Editing an antibody Fv against a DUF1540 protein

The target was a DUF1540 domain-containing protein from Clostridioides mangenotii.

Target sequence: MSKINCNVTNCSYYDNNLCYAEKIYISGKSAKNSEGTNCSSFLEKEHYSRLTNNTNNGQTDLVCNVSYCEYNGEGDTCKLQNIQVEPKTEKPIMYSETYCGSYESRM

Starting Fv, numbered sequentially along each chain: VH: EVQLLESGGGLVRPGGSLRLSCAASEFGFRRQNFVWVRQAPGKGLEWVSAIRGIDGDTYYADSVKSRFTISRDNSKNTLYLQMNSLRAEDTAVYYCARHPGGDPSIISLWGRGTLVTVSS VL: QSVLTQPPSVSAAPGQKVAVSCSGSSSNIGSNSVSWYQQLPGTAPKLLIYDNSNPKSGIPDRFSGSKSGTSATLGITGLQTGDEADYYCGTYDDSLNAFVFGGGTRLTVL

Co-folded model of the target and the binder:
């Protein structure tokens, strides 16, 4: 369980700088910088409505396969207790326009 | 390897001014959380200033408040520290550094430092 | 005066072990994760341990960290001459809204 800080304001799970999803996926298995990562759980609020009613205090199950990240742990985990998700564009319309702002290269 | 590269250090008289720069070449600069840390000769590390990536909020050590200003230029991927009314006790190596997003308890990346000497 | 308190120096022979203590308060170590930094002579600091006990990648297993209450400890076993450095603890302090460091500990390997 992790706290997911988020600036993707038009995501269905977003409210007040937090993610309210029960589980999210951070993808970009071979990403060599933060640009190659994404939040695969992004849902555009205009199409999928607000989905913030059922999350316990902003705690989220985080699955991350970004193997070149310093903080990636065994079994697709993240060693950080808090992460930050960011938009790549002003108003993302798909998950590939988001990224993990906590990524740091292990290499 | 990601690098933070400081410049702008040098010799200045008390009461003078300098502007330090820190160049970064990584995607997402505008969202990153930067800090300045200094180390006086033969002394320990001292946190000086920070700028929060998302909103640009700035924070300062009491020893430098009102005299130093942290800022950034997102078009140039460059962080600045404007130092005014310099005093002898500001003599130090100044490091540009960064937290991972969301975690202010970790300073994960450090530059090589630039020396500022304040002397008559 | 540093916010976090460390002994000024520690020493031990090659192959031995040492512990470096870091003492703080409820507003810093008591509330936030502790990180440790190594500064080799003439170089910039680098992150050694984060989140109390996680070594950064590339750091040997003989470096370890722990936290209890308002204190933290860096442990180094199997000492080598290349470990001679200054070691700093650091964390966020909620009351100061700032990152704070310990005063540093100089390790000598004799």
């Amino acid at each position: 369980m992790s706290k997911i800080n988020c600036n993707v304001t038009n995501c269905s799970y977003y409210d007040n700088n937090l993610c309210y999803a029960e589980k999210i996926y951070i993808s970009g298995k071979s990403a060599k910088n933060s640009e190659g990562t994404n939040c695969s759980s992004f849902l555009e609020k205009e199409h999928y409505s607000r989905l913030t009613n059922n999350t316990n205090n902003g705690q989220t199950d985080l699955v991350c396969n970004v193997s070149y990240c310093e903080y990636n742990g065994e079994g697709d985990t993240c060693k950080l207790q808090n992460i930050q998700v960011e938009p790549k564009t002003e108003k993302p319309i798909m998950y590939s326009e988001t990224y993990c702002g906590s990524y740091e290269s292990r290499m | 390897e990601v690098q933070l590269l400081e410049s702008g250090g040098g010799l200045v008289r008390p009461g003078g001014s300098l502007r330090l720069s820190c160049a970064a070449s990584e995607f997402g600069f505008r969202r990153q959380n930067f800090v300045w840390v200094r180390q006086a000769p033969g002394k320990g590390l001292e946190w000086v200033s920070a700028i929060r990536g998302i909103d640009g909020d700035t924070y300062y050590a009491d020893s430098v408040k009102s005299r130093f200003t942290i800022s950034r230029d997102n078009s140039k991927n460059t962080l600045y520290l404007q130092m005014n009314s310099l005093r002898a006790e500001d003599t130090a190596v100044y490091y540009c550094a960064r937290h991972p997003g969301g975690d202010p308890s970790i300073i994960s990346l450090w530059g090589r430092g630039t020396l500022v000497t304040v002397s008559s | 005066q540093s916010v976090l308190t460390q002994p000024p120096s520690v020493s031990a022979a090659p192959g031995q072990k040492v512990a470096v203590s870091c003492s703080g308060s409820s507003s810093n170590i008591g509330s936030n994760s502790v990180s440790w930094y190594q500064q080799l002579p003439g170089t910039a600091p680098k992150l050694l341990i984060y989140d109390n006990s996680n070594p950064k990648s590339g750091i040997p297993d003989r470096f370890s960290g722990s936290k209890s209450g308002t204190s933290a400890t860096l442990g180094i076993t199997g000492l080598q001459t290349g470990d001679e450095a200054d070691y700093y603890c650091g964390t966020y302090d909620d009351s100061l809204n700032a990152f704070v460091f310990g005063g540093g500990t100089r390790l000598t390997v004799l």

All structures, and all effects of edits on binding, were computed rather than measured.

Trial 1 combined heavy G28A and G101V, and gave a large predicted loss. Heavy Gly28 had only grazed target Tyr99, while the backbone of heavy Gly101, in CDR-H3, had hydrogen-bonded to target Ser102. The variant could not be placed reliably. A branched valine may have crowded the loop, but neither edit was tested alone.

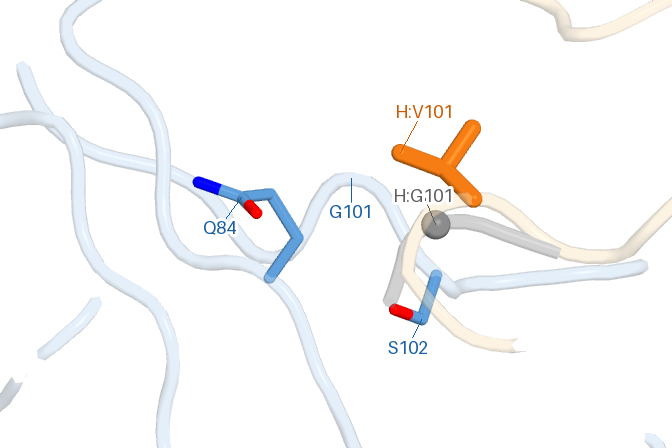
Heavy G101V near target Gln84, Gly101 and Ser102, with the old side chain gray, the new one orange and target residues blue. Throughout, dashed lines are the polar contacts of just the one model drawn; a bond that most other predictions lack is treated as absent in the text.

Trial 2 paired light S33K with light S57G, and predicted affinity fell sharply. Light Ser33 had scarcely reached target Gln81, but light Ser57, in CDR-L2, had hydrogen-bonded to target Glu70 through both backbone and side chain and rested against target Arg106. No dependable pose emerged. Losing the hydroxyl at 57 was a plausible cause, though the lysine could also have contributed.

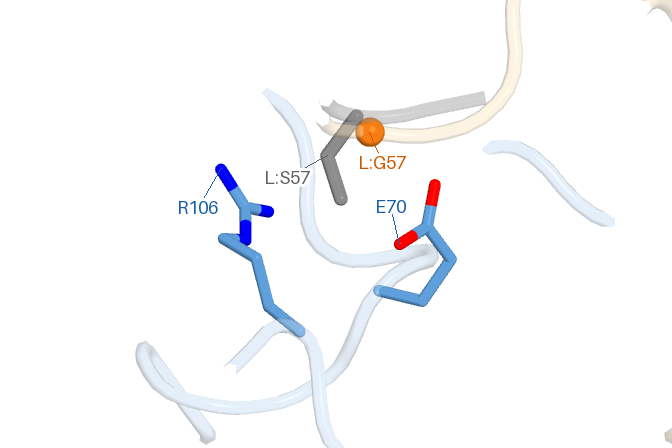
Light S57G near target Glu70 and Arg106, overlaid on the earlier pose.

Trial 3, heavy S108N, was expected to hurt greatly. This CDR-H3 serine had hydrogen-bonded to target Glu104. Asparagine can also donate a hydrogen bond, but its larger amide may not have fitted, and the variant's placement was too uncertain to tell.

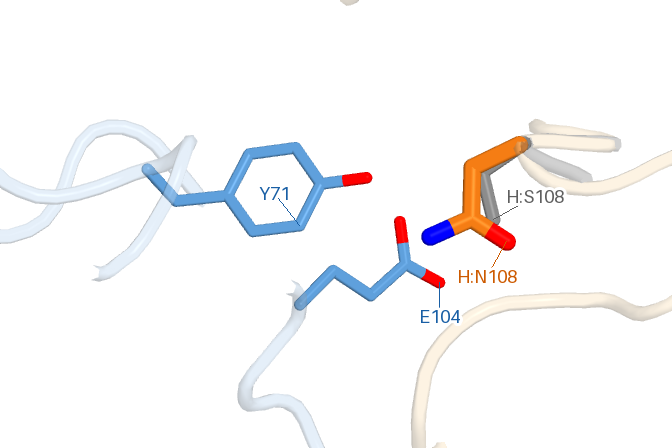
Heavy S108N near target Tyr71 and Glu104, overlaid on the earlier pose.

Trial 4, heavy S108D, also brought a large predicted loss, with no reliable pose. Aspartate would put a negative charge beside target Glu104. Since neutral asparagine had failed too, a need for a small hydroxyl seemed a better explanation than repulsion alone. The starting design remained the running best.

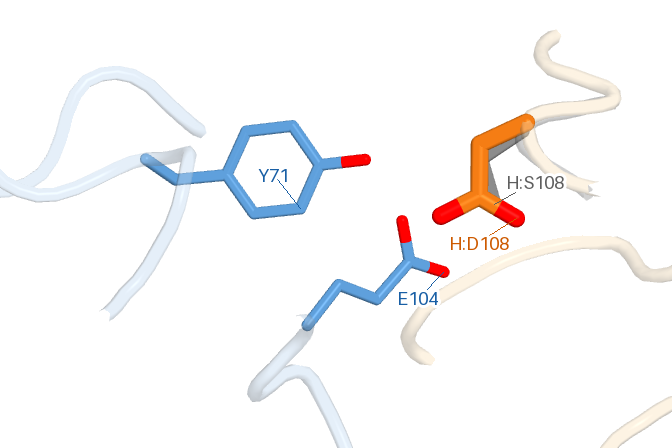
Heavy S108D near target Tyr71 and Glu104, overlaid on the earlier pose.

Trial 5 joined heavy R31Y to light D51S, and predicted affinity increased. In CDR-H1, heavy Tyr31 gave up arginine's salt bridge to target Glu86 but still lay against Glu86 and Pro87. In CDR-L2, light Asp51 had hydrogen-bonded to target Gln81, whereas serine bonded to the backbone of target Lys79. Backbone hydrogen bonds also appeared from heavy Gly101 to target Gln84 and from heavy Gly102 to target Asn5. Both edits were carried forward, their separate shares unresolved.

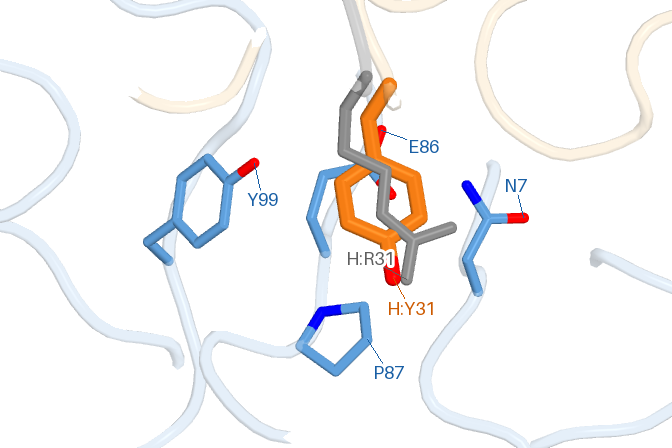
Heavy R31Y near target Asn7, Glu86, Pro87 and Tyr99.

Trial 6, heavy G101A, gave a predicted gain and was kept. Alanine retained the backbone bond to target Ser102 and replaced glycine's backbone bonds to target Gln84 and Gly101 with packing against them. Heavy Phe27 also reached target Lys88. There appeared to be room for a methyl group, even if valine had perhaps been too large.

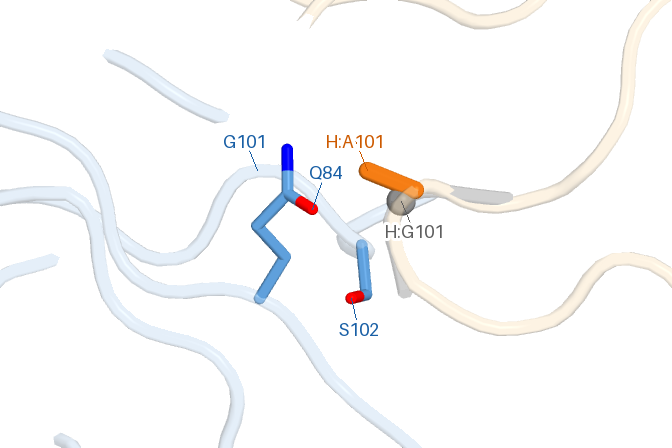
Heavy G101A near target Gln84, Gly101 and Ser102.

Trial 7 made the reversion light S51D, and predicted affinity decreased. Aspartate returned to target Gln81 at the expense of the bond to the target's Lys79 backbone, and light Asn54 lost its contact with that lysine. Serine stayed, and this isolated edit suggested that it had contributed to the gain in trial 5.

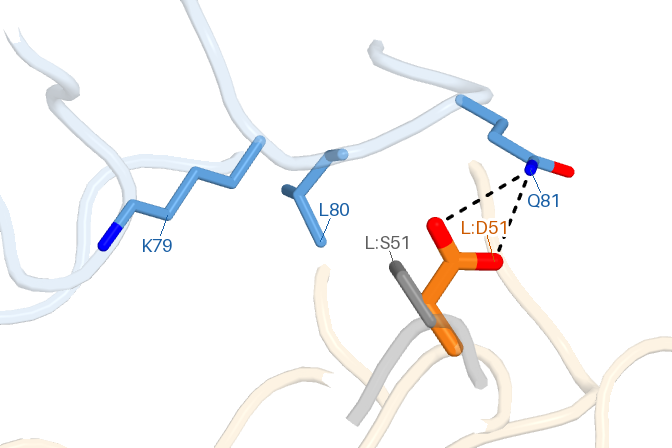
Light S51D near target Lys79, Leu80 and Gln81.

Trial 8, heavy F27L, was expected to hurt and was dropped. The CDR-H1 phenylalanine had lain against target Glu35, Lys88 and Tyr99. Leucine found no lasting contact, and heavy Tyr31 came away from target Pro87. The site probably needed the reach and flat face of a ring as well as hydrophobicity.

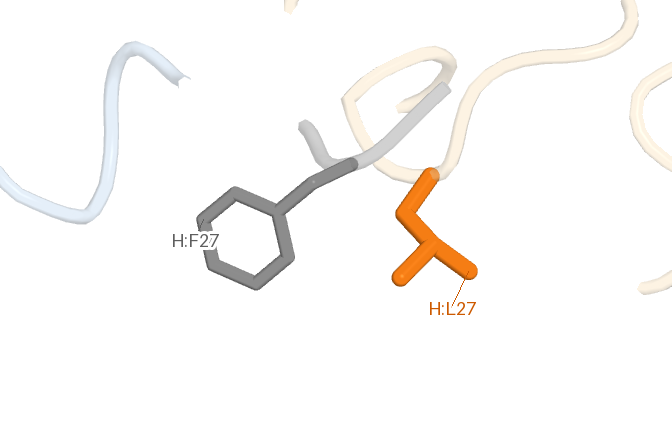
Heavy F27L, with the old binder overlaid on the new pose.

Trial 9, heavy G102Y, produced a predicted loss. Glycine had only brushed target Asn5, Asn82, Ile83 and Gln84. Tyrosine leaned on target Asn5 and Gln84 and made a backbone hydrogen bond to the latter. Other contacts appeared too, but heavy Ala101 lost its packing against target Gln84 and Gly101, and its bond to target Ser102 passed to heavy Pro100. The ring seemed to shift a loop that already fitted well, and glycine stayed.

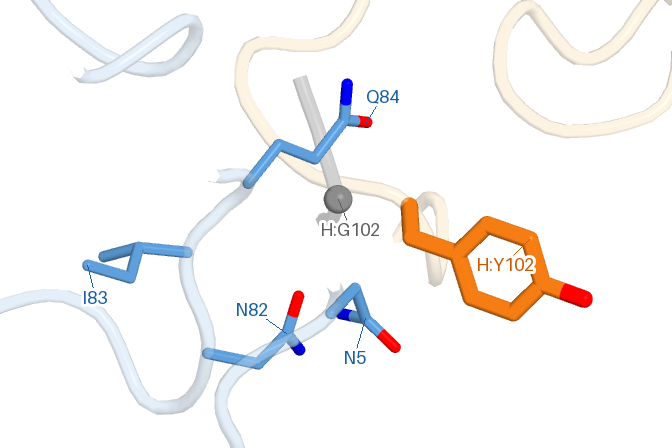
Heavy G102Y near target Asn5, Asn82, Ile83 and Gln84.

Trial 10 combined heavy G102S with light Y50W, and predicted affinity decreased greatly. The serine hydrogen-bonded to target Asn5 and Gln84. The tryptophan, in the framework, still met target Tyr71 and Lys79 but lacked tyrosine's bond to the backbone of target Glu70. Heavy Ala101 and light Ser51 lost their hydrogen bonds, and heavy Asp103 left target Asn82. Either edit could have unsettled the interface, and neither was kept.

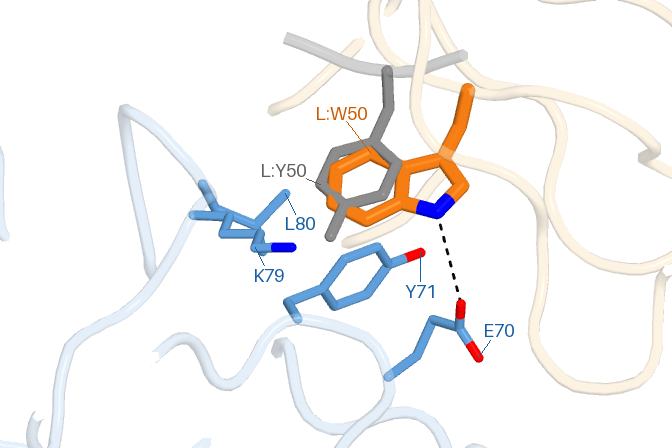
Light Y50W near target Glu70, Tyr71, Lys79 and Leu80.

Trial 11, heavy P100V, was expected to help and entered the running best. Proline had touched target Tyr71 and Glu104, whereas valine sat against Tyr71 and Leu80. Light Tyr50 also reached target Leu80, and heavy Asp103 gained a hydrogen bond to target Asn82. Valine probably suited this hydrophobic patch, and releasing proline's backbone constraint may have let CDR-H3 settle.

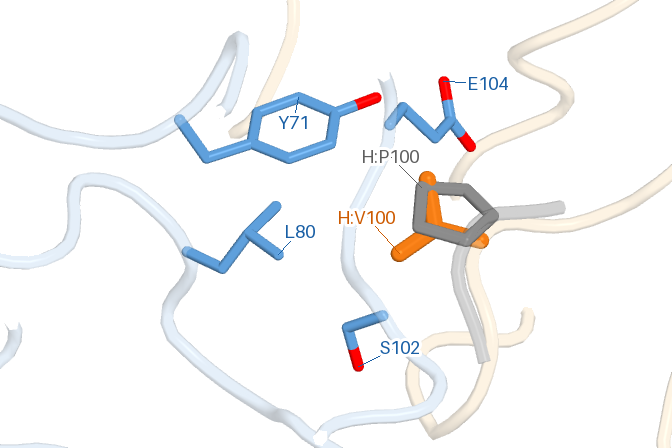
Heavy P100V near target Tyr71, Leu80, Ser102 and Glu104.

Trial 12 paired heavy Q32K with light S51D, and predicted affinity was essentially unchanged. Heavy Lys32 bonded to the backbone of target Gly101, which glutamine had hardly reached. Light Ser51 by now rested against target Gln81, and aspartate added a bond to that residue's backbone, while light Asn54 traded packing on target Lys79 for a hydrogen bond. A helpful lysine may have offset an unfavorable aspartate, although the background had changed since trial 7. The running best stood.

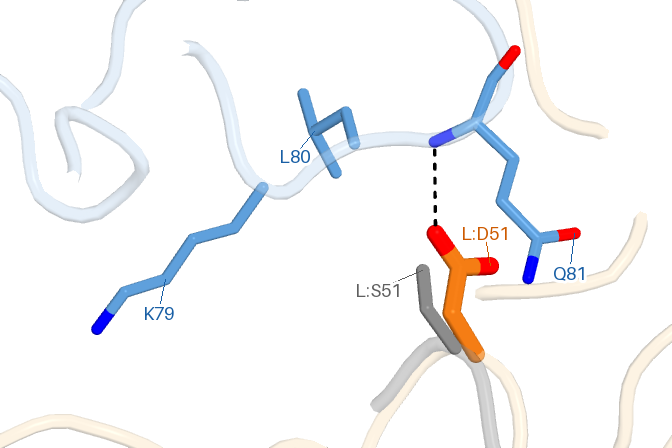
Light S51D near target Lys79, Leu80 and Gln81.

Trial 13, heavy D103S, led to a large predicted loss and was discarded. The CDR-H3 aspartate had both packed against and hydrogen-bonded to target Asn82. Serine may have been too short to replace the carboxylate, but there was no trustworthy pose to confirm this.

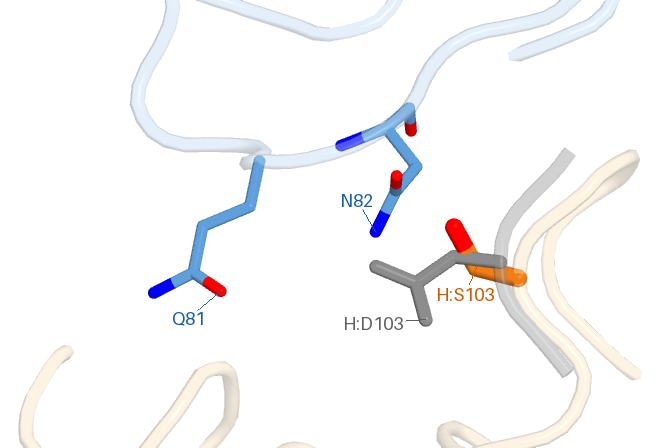
Heavy D103S near target Gln81 and Asn82, overlaid on the earlier pose.

Trial 14 combined heavy Y31I and Q32K for a predicted gain, and both were kept. Isoleucine preserved tyrosine's contact with target Glu86 and added one with target Gly101, whose backbone again bonded to the lysine. Heavy Phe27 gained target Ser34, while heavy Ala101 stopped packing against target Gln84 and Gly101. CDR-H1 seemed to fit more closely, though neither edit could take the credit alone.

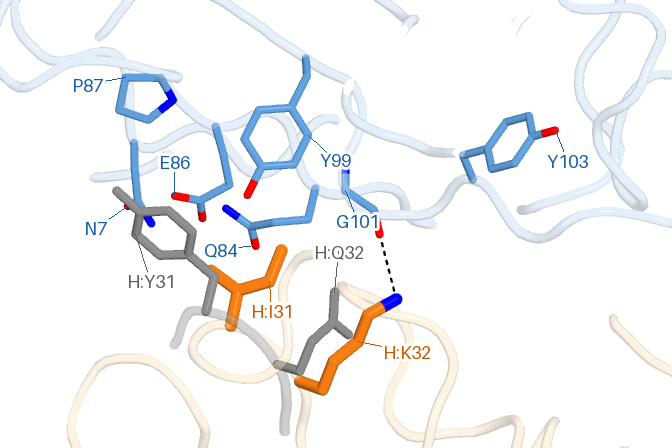
Heavy Y31I and Q32K near target Gln84, Glu86, Pro87, Tyr99 and Gly101.

Trial 15, heavy I31K with heavy D103Y, was expected to hurt severely. Lysine formed a salt bridge with target Glu86 but lost target Gly101. Tyrosine lay against target Leu80 and Asn82 without aspartate's hydrogen bond. Heavy Val100 lost target Leu80, heavy Gly102 its bond to target Asn5, and heavy Phe27 its contact with target Ser34. Trial 13 made the removal of heavy Asp103 a reasonable suspect, but the edits were not separated, and neither was kept.

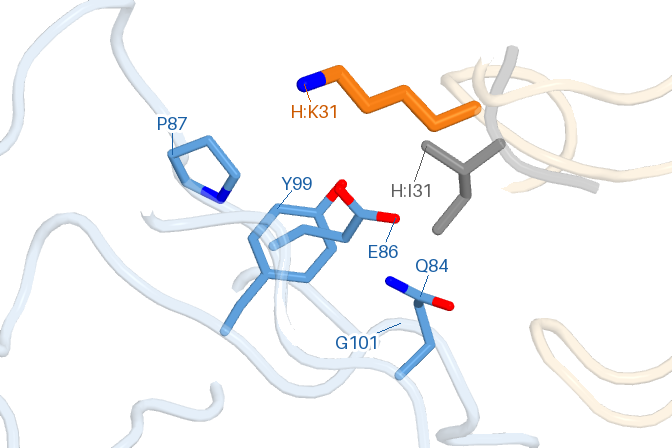
Heavy I31K near target Gln84, Glu86, Pro87, Tyr99 and Gly101.

The best design overall came from trial 14 and showed a large predicted gain over the start. It carried heavy R31I, Q32K, P100V and G101A, with light D51S.

Final Fv: VH: EVQLLESGGGLVRPGGSLRLSCAASEFGFRIKNFVWVRQAPGKGLEWVSAIRGIDGDTYYADSVKSRFTISRDNSKNTLYLQMNSLRAEDTAVYYCARHVAGDPSIISLWGRGTLVTVSS VL: QSVLTQPPSVSAAPGQKVAVSCSGSSSNIGSNSVSWYQQLPGTAPKLLIYSNSNPKSGIPDRFSGSKSGTSATLGITGLQTGDEADYYCGTYDDSLNAFVFGGGTRLTVL

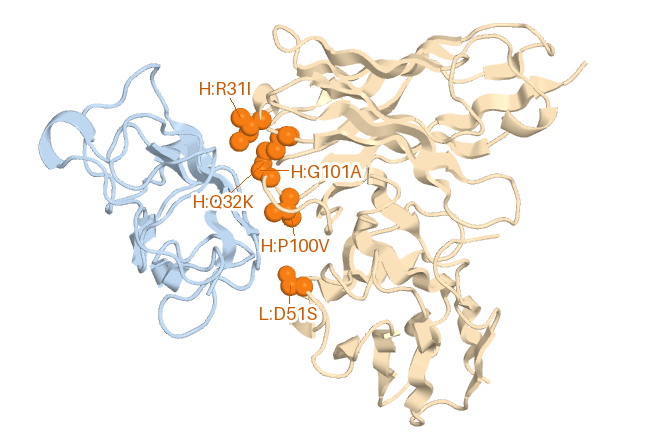
The final complex, with the target pale blue, the binder pale orange and side chains that differ from the start as orange spheres.

Against this target, the predictions favored compact residues in heavy CDR-H3: Val100 against target Tyr71 and Leu80, and small Ala101 and Gly102 offering their backbones to target Ser102 and Asn5. They also favored heavy Asp103 for target Asn82 and the heavy Ser108 hydroxyl for target Glu104, which formed a salt bridge with the unedited heavy Arg98. In CDR-H1 they preferred aromatic heavy Phe27 against target Ser34, Glu35 and Tyr99, and the pair of heavy Ile31 and Lys32 around target Glu86 and Gly101. On the light chain, Tyr50 and the small polar Ser51 and Ser57 held the target's Glu70, Tyr71, Lys79 and Leu80.

The predictions argued against leucine at heavy 27, a bulky ring at heavy 102, replacing heavy Asp103 or Ser108, and restoring light Asp51 alone. Valine at heavy 101 and changes to light Tyr50 or Ser57 were suspect only from paired edits. New contacts, even a salt bridge, did not ensure a predicted gain when established ones were lost.